# An antibody Fv against ribosomal protein bL28

This site on large ribosomal subunit protein bL28 mixes glutamates and lysines with small helical residues. A binder must therefore pair with charges of both signs while fitting closely against the surface between them.

Target: MARVCQITGKKTRTGNNVSHANNKTKRTFAPNIQKKRFFLSEENRWVTLKLSTKAIKTISSKGLSAVLEKATAAGYLKKY

Starting Fv: VH: EVQLQQSGPVLVKPGASVKISCKASGYTYTYLYVHWVRQSNGKSLEWIGRIKPRSGSTSYKHNFKDKASLTVDKSSSTAYMELHSLTSEDSAVYYCARNYYKYWGQGTTLTVSS VL: QAVVTQESALTTSPGETVTLTCRSSTGAVTEDHNANWVQEKPDHLFTGLIAGTDVRLPGVPARFSGSLIGDKAALTITGAQTEDEAIYFCALRYNNLRVFGGGTKLTVL

Structure prediction before any mutation:
Amino acid sequence: MARVCQITGKKTRTGNNVSHANNKTKRTFAPNIQKKRFFLSEENRWVTLKLSTKAIKTISSKGLSAVLEKATAAGYLKKY
Amino acid sequence: EVQLQQSGPVLVKPGASVKISCKASGYTYTYLYVHWVRQSNGKSLEWIGRIKPRSGSTSYKHNFKDKASLTVDKSSSTAYMELHSLTSEDSAVYYCARNYYKYWGQGTTLTVSS
Amino acid sequence: QAVVTQESALTTSPGETVTLTCRSSTGAVTEDHNANWVQEKPDHLFTGLIAGTDVRLPGVPARFSGSLIGDKAALTITGAQTEDEAIYFCALRYNNLRVFGGGTKLTVL
């Protein structure tokens, strides 16, 4: 089961990501999908989303309500 | 398929209150807003307000804050708009809309006449 | 008080590309305005076409697209059909409020 960004619908995979400079030990890195809370002022409540780091930046620049509407209209987000 | 069925036309005198219903069928997205919009003289659309069925959270256009009251009965999938202190200027066709205005009710004609 | 302005009428022909615009009195239309486009056909048959500026709603033909062009929201019909003759409304978000434009009557001849 791949993690899925609720804002963009993009998936990421769990796997080894070892940089060339850090080749002494293999490491499992966390996928770039994380769980984060955002305050939805229009409804005076917190919304929890599973989303990429890029999607977090998009919320900061374009606004939470606009991003939520687009994500639900596109079908990537079912409810919030 | 989604259908929004509104209550029938209403004829009332000035000063009255009315309650318009909007029942959804074939659809279960209770977390999306129900919007209420009116169309006067078959022309422009005027947004009245919205309600989120899950939370009951409402927002109203300023001139409708004391005119309209929005509620939802989740068990019957029915949204309601109550309109107060009606005047002839409130005569219009009133619509409910859901899913980002994708689906609309058939409209409820309100006539306020002395 | 925000006012949303649309062309009152436009005429096109079958197969042509036509663009309808939606302007805000408060300044440039941005993604935060969550532009919606709604079609009204005869007998008050309303259906939504576009949400979130550019997201086509389920079942809407691919010839309909939404965008921002300059400082306005836009609805483009690529290859207009006679059945597209209708009135088109835009609606813009202002925080928790929404404002509809006056509607554009599109004639397809």
């Amino acid at each position: 089961m791949a993690r899925v960004c609720q804002i963009t619908g993009k998936k990421t995979r769990t796997g080894n990501n070892v940089s060339h400079a850090n080749n002494k030990t293999k490491r499992t890195f966390a996928p770039n999908i994380q769980k984060k809370r955002f305050f939805l002022s229009e409804e005076n409540r917190w919304v929890t989303l599973k989303l990429s780091t890029k999607a977090i930046k998009t919320i900061s620049s374009k606004g939470l309500s606009a991003v939520l509407e687009k994500a639900t209209a596109a079908g990537y987000l079912k409810k919030y | 398929e989604v259908q929004l069925q509104q209550s029938g036309p209403v004829l009332v005198k000035p000063g009255a209150s009315v309650k318009i219903s909007c029942k959804a069928s074939g659809y279960t997205y209770t977390y999306l807003y129900v919007h209420w919009v009116r169309q006067s003289n078959g022309k422009s659309l005027e947004w009245i307000g919205r309600i989120k069925p899950r939370s009951g959270s409402t927002s109203y256009k300023h001139n409708f804050k004391d005119k309209a009251s929005l509620t939802v009965d989740k068990s019957s999938s029915t949204a309601y708009m109550e309109l107060h202190s009606l005047t002839s200027e409130d005569s219009a066709v009133y619509y409910c809309a859901r899913n980002y205005y994708k689906y609309w009710g058939q409209g409820t004609t309100l006539t306020v006449s002395s | 008080q925000a006012v949303v302005t649309q062309e009152s009428a436009l005429t096109t022909s079958p197969g042509e590309t036509v663009t309808l615009t939606c302007r805000s009195s408060t300044g440039a239309v941005t993604e935060d305005h969550n532009a919606n486009w709604v079609q009204e056909k005869p007998d008050h048959l309303f259906t939504g076409l576009i949400a979130g500026t550019d997201v086509r709603l389920p079942g809407v033909p691919a010839r309909f697209s939404g965008s921002l062009i300059g400082d306005k929201a836009a609805l483009t019909i690529t290859g207009a059909q006679t059945e597209d003759e209708a009135i088109y409304f835009c609606a813009l978000r202002y925080n928790n409020l929404r404002v509809f434009g006056g509607g554009t009557k599109l004639t397809v001849l």

All structures and binding outcomes described here were computed, not measured. Numbering is sequential along each chain. Binder residues are marked VH or VL, and unmarked residues belong to the target. Each step mutated the current lead, initially the starting Fv.

## The acidic loop and the Lys62 region

In step 1, VH Tyr33Leu/VL Asn96Ser was computed to be strongly negative for binding. VH Tyr33 had hydrogen-bonded to Glu43 and lain against it, while VL Asn96 touched Glu42. The variant could not be placed reliably on the target. Leucine cannot make that hydrogen bond, but the two effects were not separated.

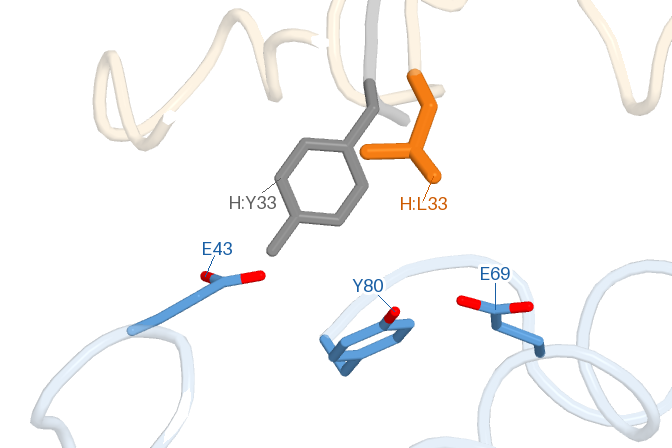
VH Tyr33Leu near Glu43, Glu69 and Tyr80, with the old side chain gray, the new one orange and target residues blue. Each close-up shows one of several predicted models, with close polar atoms joined by dashes; a bond that most other predictions lack is treated as absent in the text.

For step 2, our model estimated that VL Asp32Arg boosted binding. The aspartate had only grazed Lys62, Gly63 and Ala66, whereas arginine rested against Lys62 and hydrogen-bonded to the backbone of Ser60, Ser61 and Lys62. Glu69 gained a salt bridge to VL Arg98 and lost a hydrogen bond to VL Asn36. Either the new contacts or removal of a negative charge near backbone carbonyls could explain the gain. This variant became the current lead.

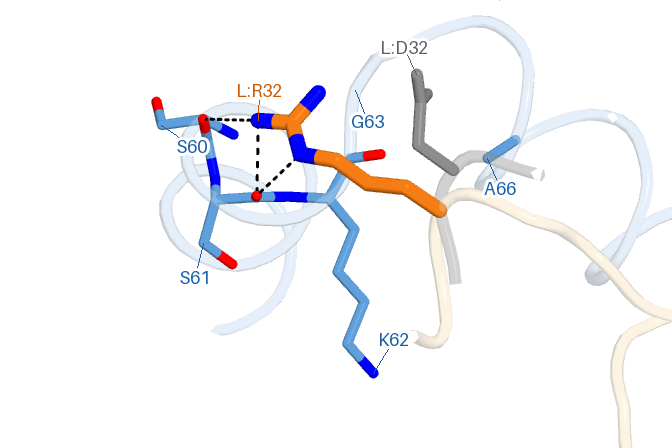
VL Asp32Arg beside Ser60, Ser61 and Lys62.

## The C-terminal tail and the helix face

Step 3, VH Tyr31Leu/Tyr33Ala, sharply reduced predicted binding. VH Tyr31 had lain against Lys78 and Lys79 and hydrogen-bonded to the Lys78 backbone, while VH Tyr33 bonded to Glu43. With both rings and hydroxyls gone, no dependable binding arrangement emerged.

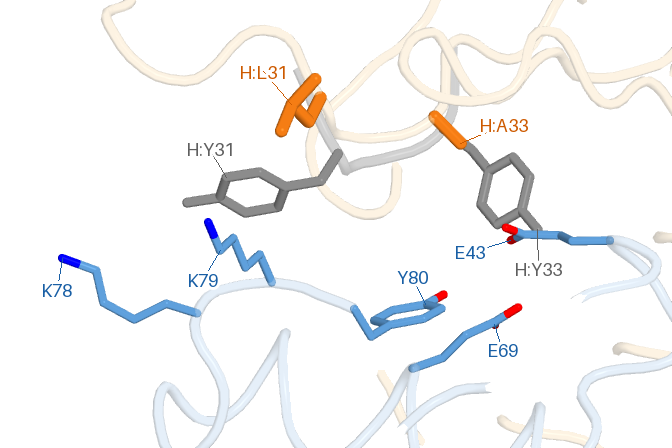
VH Tyr31Leu/Tyr33Ala overlaid on the earlier design's pose, near Glu43, Lys78 and Lys79.

Computed against the current lead, VH Asn99Tyr in step 4 was flat for binding and was not kept. The asparagine had no consistent target contact, and tyrosine merely brushed Thr72 and Ala73, apparently too lightly to matter.

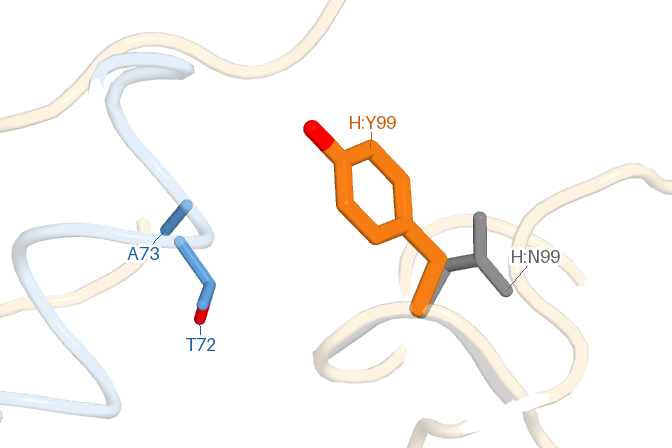
VH Asn99Tyr beside Thr72 and Ala73.

In step 5, the model estimated that VL Asp54Ile greatly diminished binding. The aspartate had formed a salt bridge with Lys70, and the variant's placement was uncertain. Isoleucine probably deprived the lysine of an important charge partner.

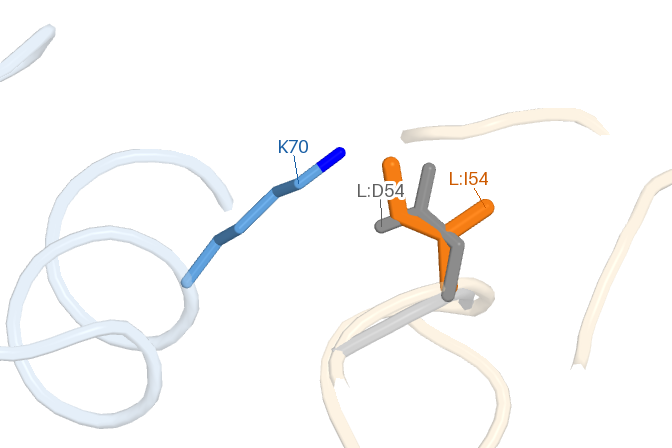
VL Asp54Ile overlaid on the earlier design's pose, near Lys70.

The predicted effect of step 6, VH Tyr31Arg, was to reduce binding. Arginine still touched Lys79 but gave up the contacts with Lys78 and brought two positive charges together, a likely penalty. The salt bridge from VH Arg50 to Glu42 also disappeared.

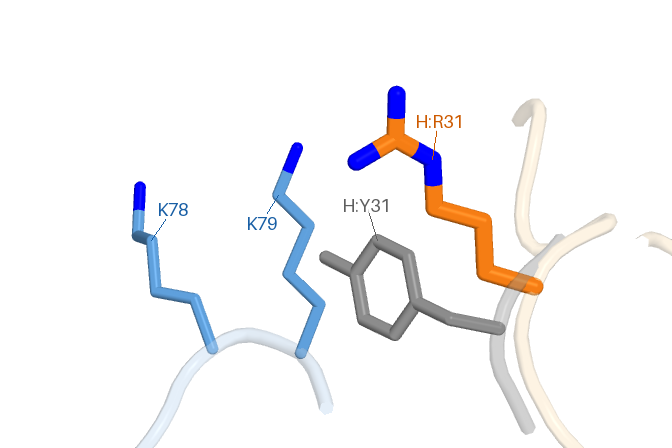
VH Tyr31Arg beside Lys78 and Lys79.

Step 7, VL Val55Phe, was computed as strongly negative for binding. Valine had fitted against Lys70, Ala73 and Ala74, whereas phenylalanine met only the alanines. Despite new contacts elsewhere, the salt bridges from VL Glu31 to Lys70 and VH Arg50 to Glu42 were lost, suggesting that the larger ring shifted the interface.

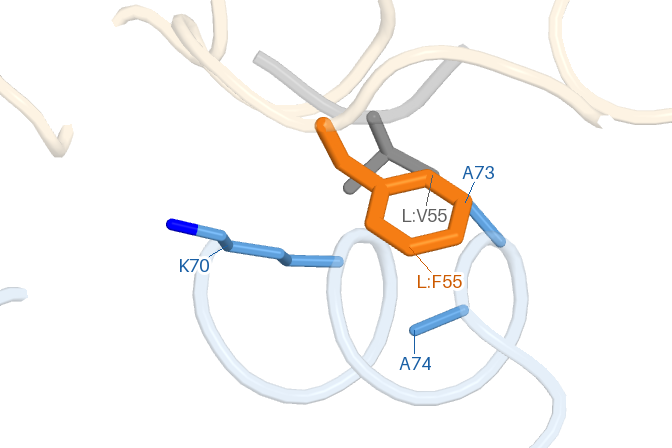
VL Val55Phe beside Lys70, Ala73 and Ala74.

## Charged contacts at Glu43, Lys62 and Glu69

Our model estimated that VH Lys52Tyr, in step 8, diminished binding. Lysine had formed a salt bridge with Glu43, although it sat near the positive Arg45. Tyrosine touched both and hydrogen-bonded to Arg45, while VH Arg50 switched from Glu42 to Glu43. Relieving the repulsion apparently did not repay the net loss of charge pairing.

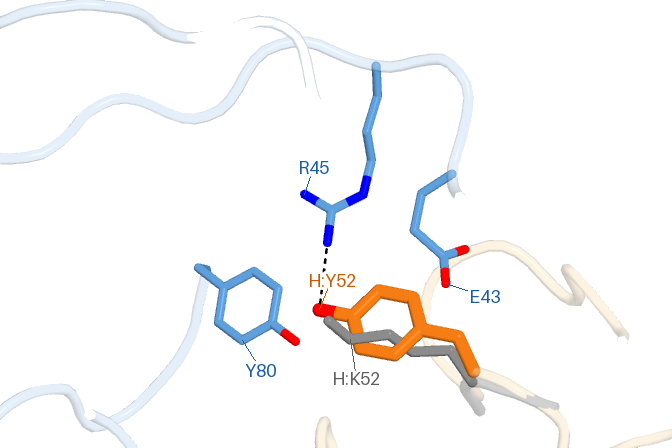
VH Lys52Tyr beside Glu43, Arg45 and Tyr80.

In step 9, VL Arg32Asp/Arg98Lys greatly reduced predicted binding. Restoring aspartate removed the backbone hydrogen bonds at Ser60 to Lys62, and the shorter lysine did not keep VL Arg98's salt bridge to Glu69. VH Arg50 again lost Glu42. The drop exceeded the gain in step 2, hinting that both mutations contributed.

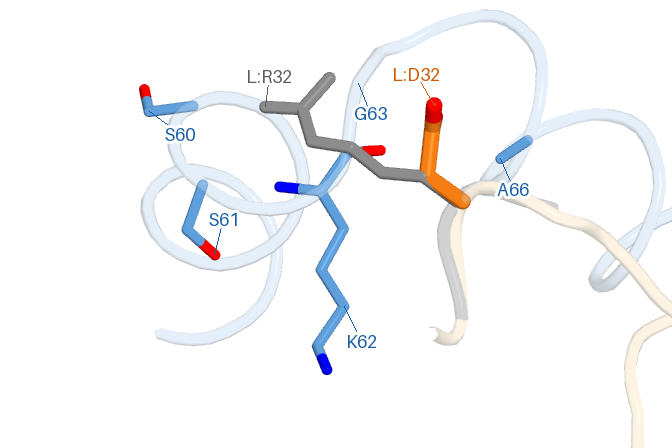
VL Arg32Asp beside Ser60, Ser61 and Lys62.

The computed outcome of step 10, VL Arg32Gly, was flat for binding, so arginine stayed. Glycine lost the same backbone hydrogen bonds and only skimmed Lys62 and Ala66. The benefit in step 2 therefore probably came more from removing aspartate than from arginine's own contacts.

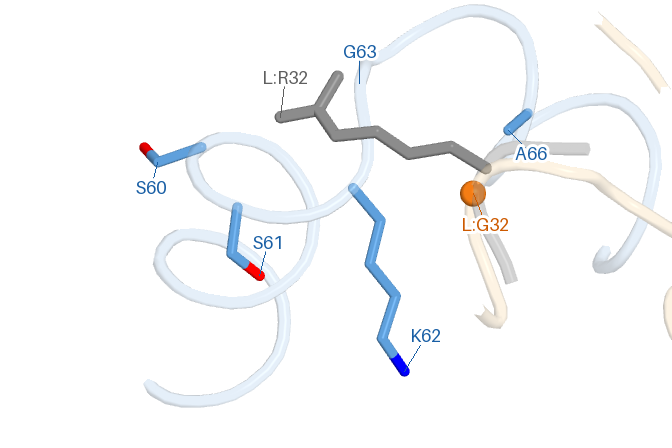
VL Arg32Gly beside Ser60, Ser61, Lys62 and Ala66.

## Glu42 and the helix from Ser65 to Ala73

For step 11, the model estimated that VH Arg50Tyr/Tyr100Gly severely weakened binding. VH Arg50 had bridged Glu42 and Glu69, and VH Tyr100 had covered and hydrogen-bonded to Thr72 and Ala73. No trustworthy complex was obtained, and the loss of charge could not be distinguished from the loss of packing.

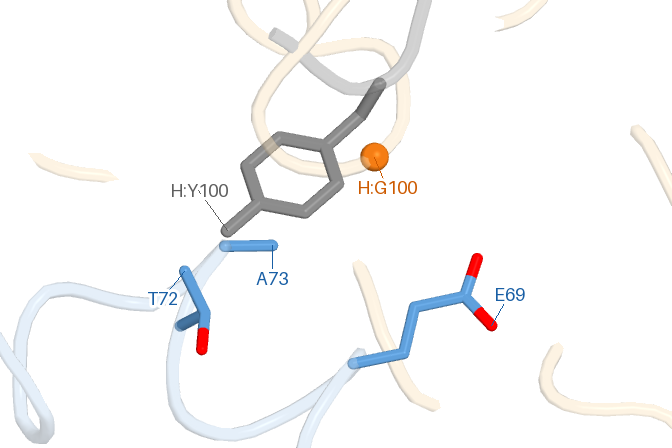
VH Tyr100Gly near Glu69, Thr72 and Ala73.

Step 12, VL Asn96His, did essentially nothing to predicted binding and was not retained. Histidine kept the contact with Glu42, though a hydrogen bond from the binder's backbone to that residue was lost. That bond appeared dispensable.

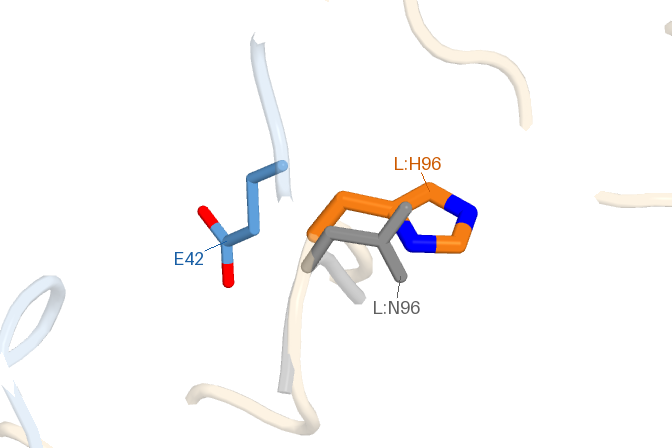
VL Asn96His beside Glu42.

In step 13, VL Gly52Asn was computed to be strongly negative for binding. Glycine had scarcely reached Lys70, yet the variant had no reliable placement. The contacts did not explain this, though the position may lack room for a side chain or need glycine's backbone geometry.

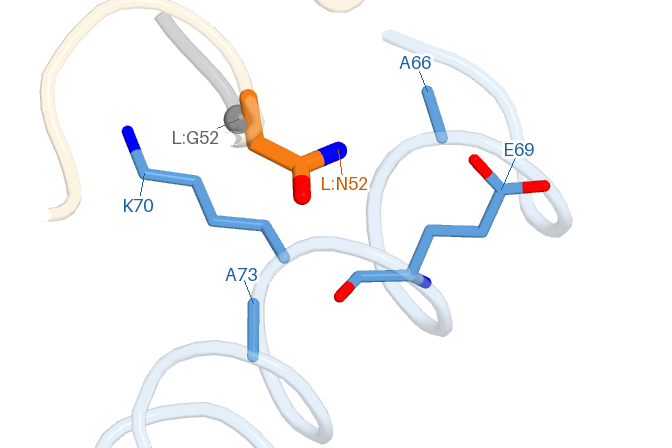
VL Gly52Asn near Ala66, Glu69, Lys70 and Ala73.

Our model estimated that step 14, VL Arg93Lys, boosted binding. Arginine had paired with Glu42 and touched Ala66. Lysine kept both contacts and added a salt bridge to Glu69 and a hydrogen bond to Ser65, while VL Arg98 also reached Glu42. The compact ammonium group may fit better between the two glutamates. This variant became the current lead.

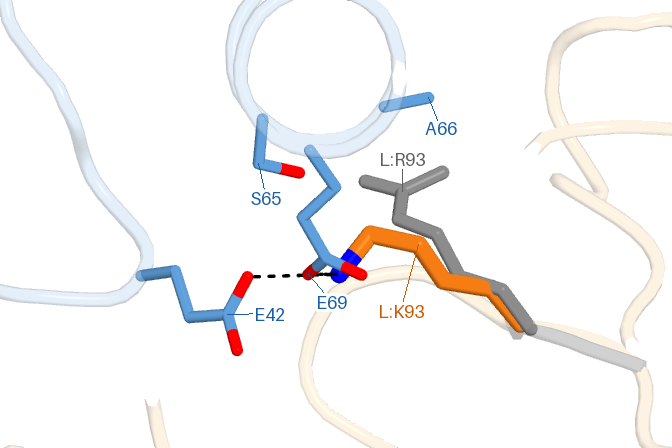
VL Arg93Lys beside Glu42, Ser65, Ala66 and Glu69.

Step 15, VH Asn99Tyr/Tyr100Pro, improved predicted binding and was carried forward. Where asparagine had made no lasting contact, VH Tyr99 lay against Glu69 and hydrogen-bonded to its backbone. VH Pro100 still touched Ala73 but lacked the former tyrosine's hydrogen bonds. VH Arg50 gained a salt bridge to Glu69, and the VL Gly52 backbone bonded to Lys70. Because VH Asn99Tyr alone had been neutral in an earlier lead, proline may have repositioned the new ring, but it was never tested alone.

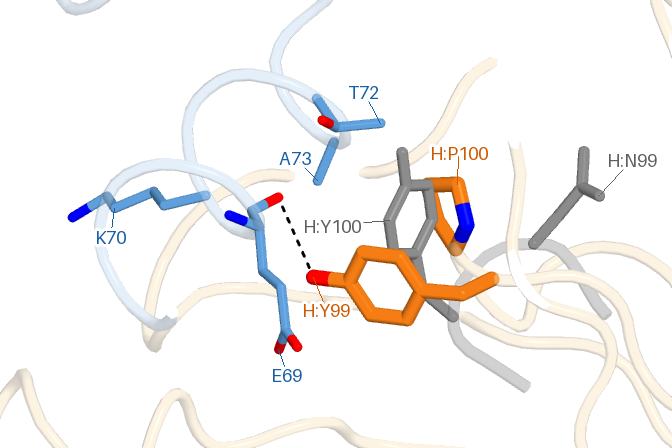
VH Asn99Tyr/Tyr100Pro beside Glu69, Lys70, Thr72 and Ala73.

## The whole interface

The best design combined VH Asn99Tyr/Tyr100Pro with VL Asp32Arg/Arg93Lys. Its interface was confidently modelled, and it was predicted to bind far better than the starting Fv.

Final Fv: VH: EVQLQQSGPVLVKPGASVKISCKASGYTYTYLYVHWVRQSNGKSLEWIGRIKPRSGSTSYKHNFKDKASLTVDKSSSTAYMELHSLTSEDSAVYYCARYPYKYWGQGTTLTVSS VL: QAVVTQESALTTSPGETVTLTCRSSTGAVTERHNANWVQEKPDHLFTGLIAGTDVRLPGVPARFSGSLIGDKAALTITGAQTEDEAIYFCALKYNNLRVFGGGTKLTVL

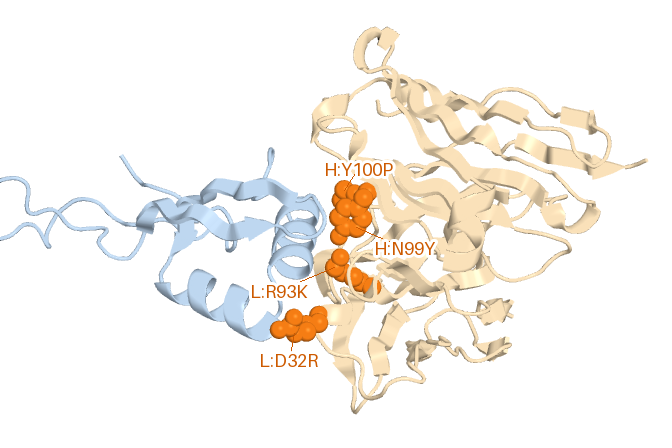
The final complex, with the target pale blue, the binder pale orange and side chains differing from the start as orange spheres.

The predictions favor matching charge locally. Glu42 and Glu69 take positive partners in VH Arg50, VL Arg98 and VL 93, where lysine is preferred to arginine. Glu43 takes VH Lys52, and Lys70 takes VL Asp54. Along the helix, they favor compact VL Gly52 and VL Val55, together with the VH Tyr99/Pro100 pair. They also support keeping VH Tyr31 and VH Tyr33, although VH 33, VH 50 and VL 98 were changed only in double mutants.

VL 32 accepts arginine or glycine, and VL 96 asparagine or histidine. The changes to avoid are aspartate at VL 32, positive charge at VH 31, extra bulk at VL 52 or VL 55, and uncharged replacements for the salt-bridging VH Lys52 and VL Asp54.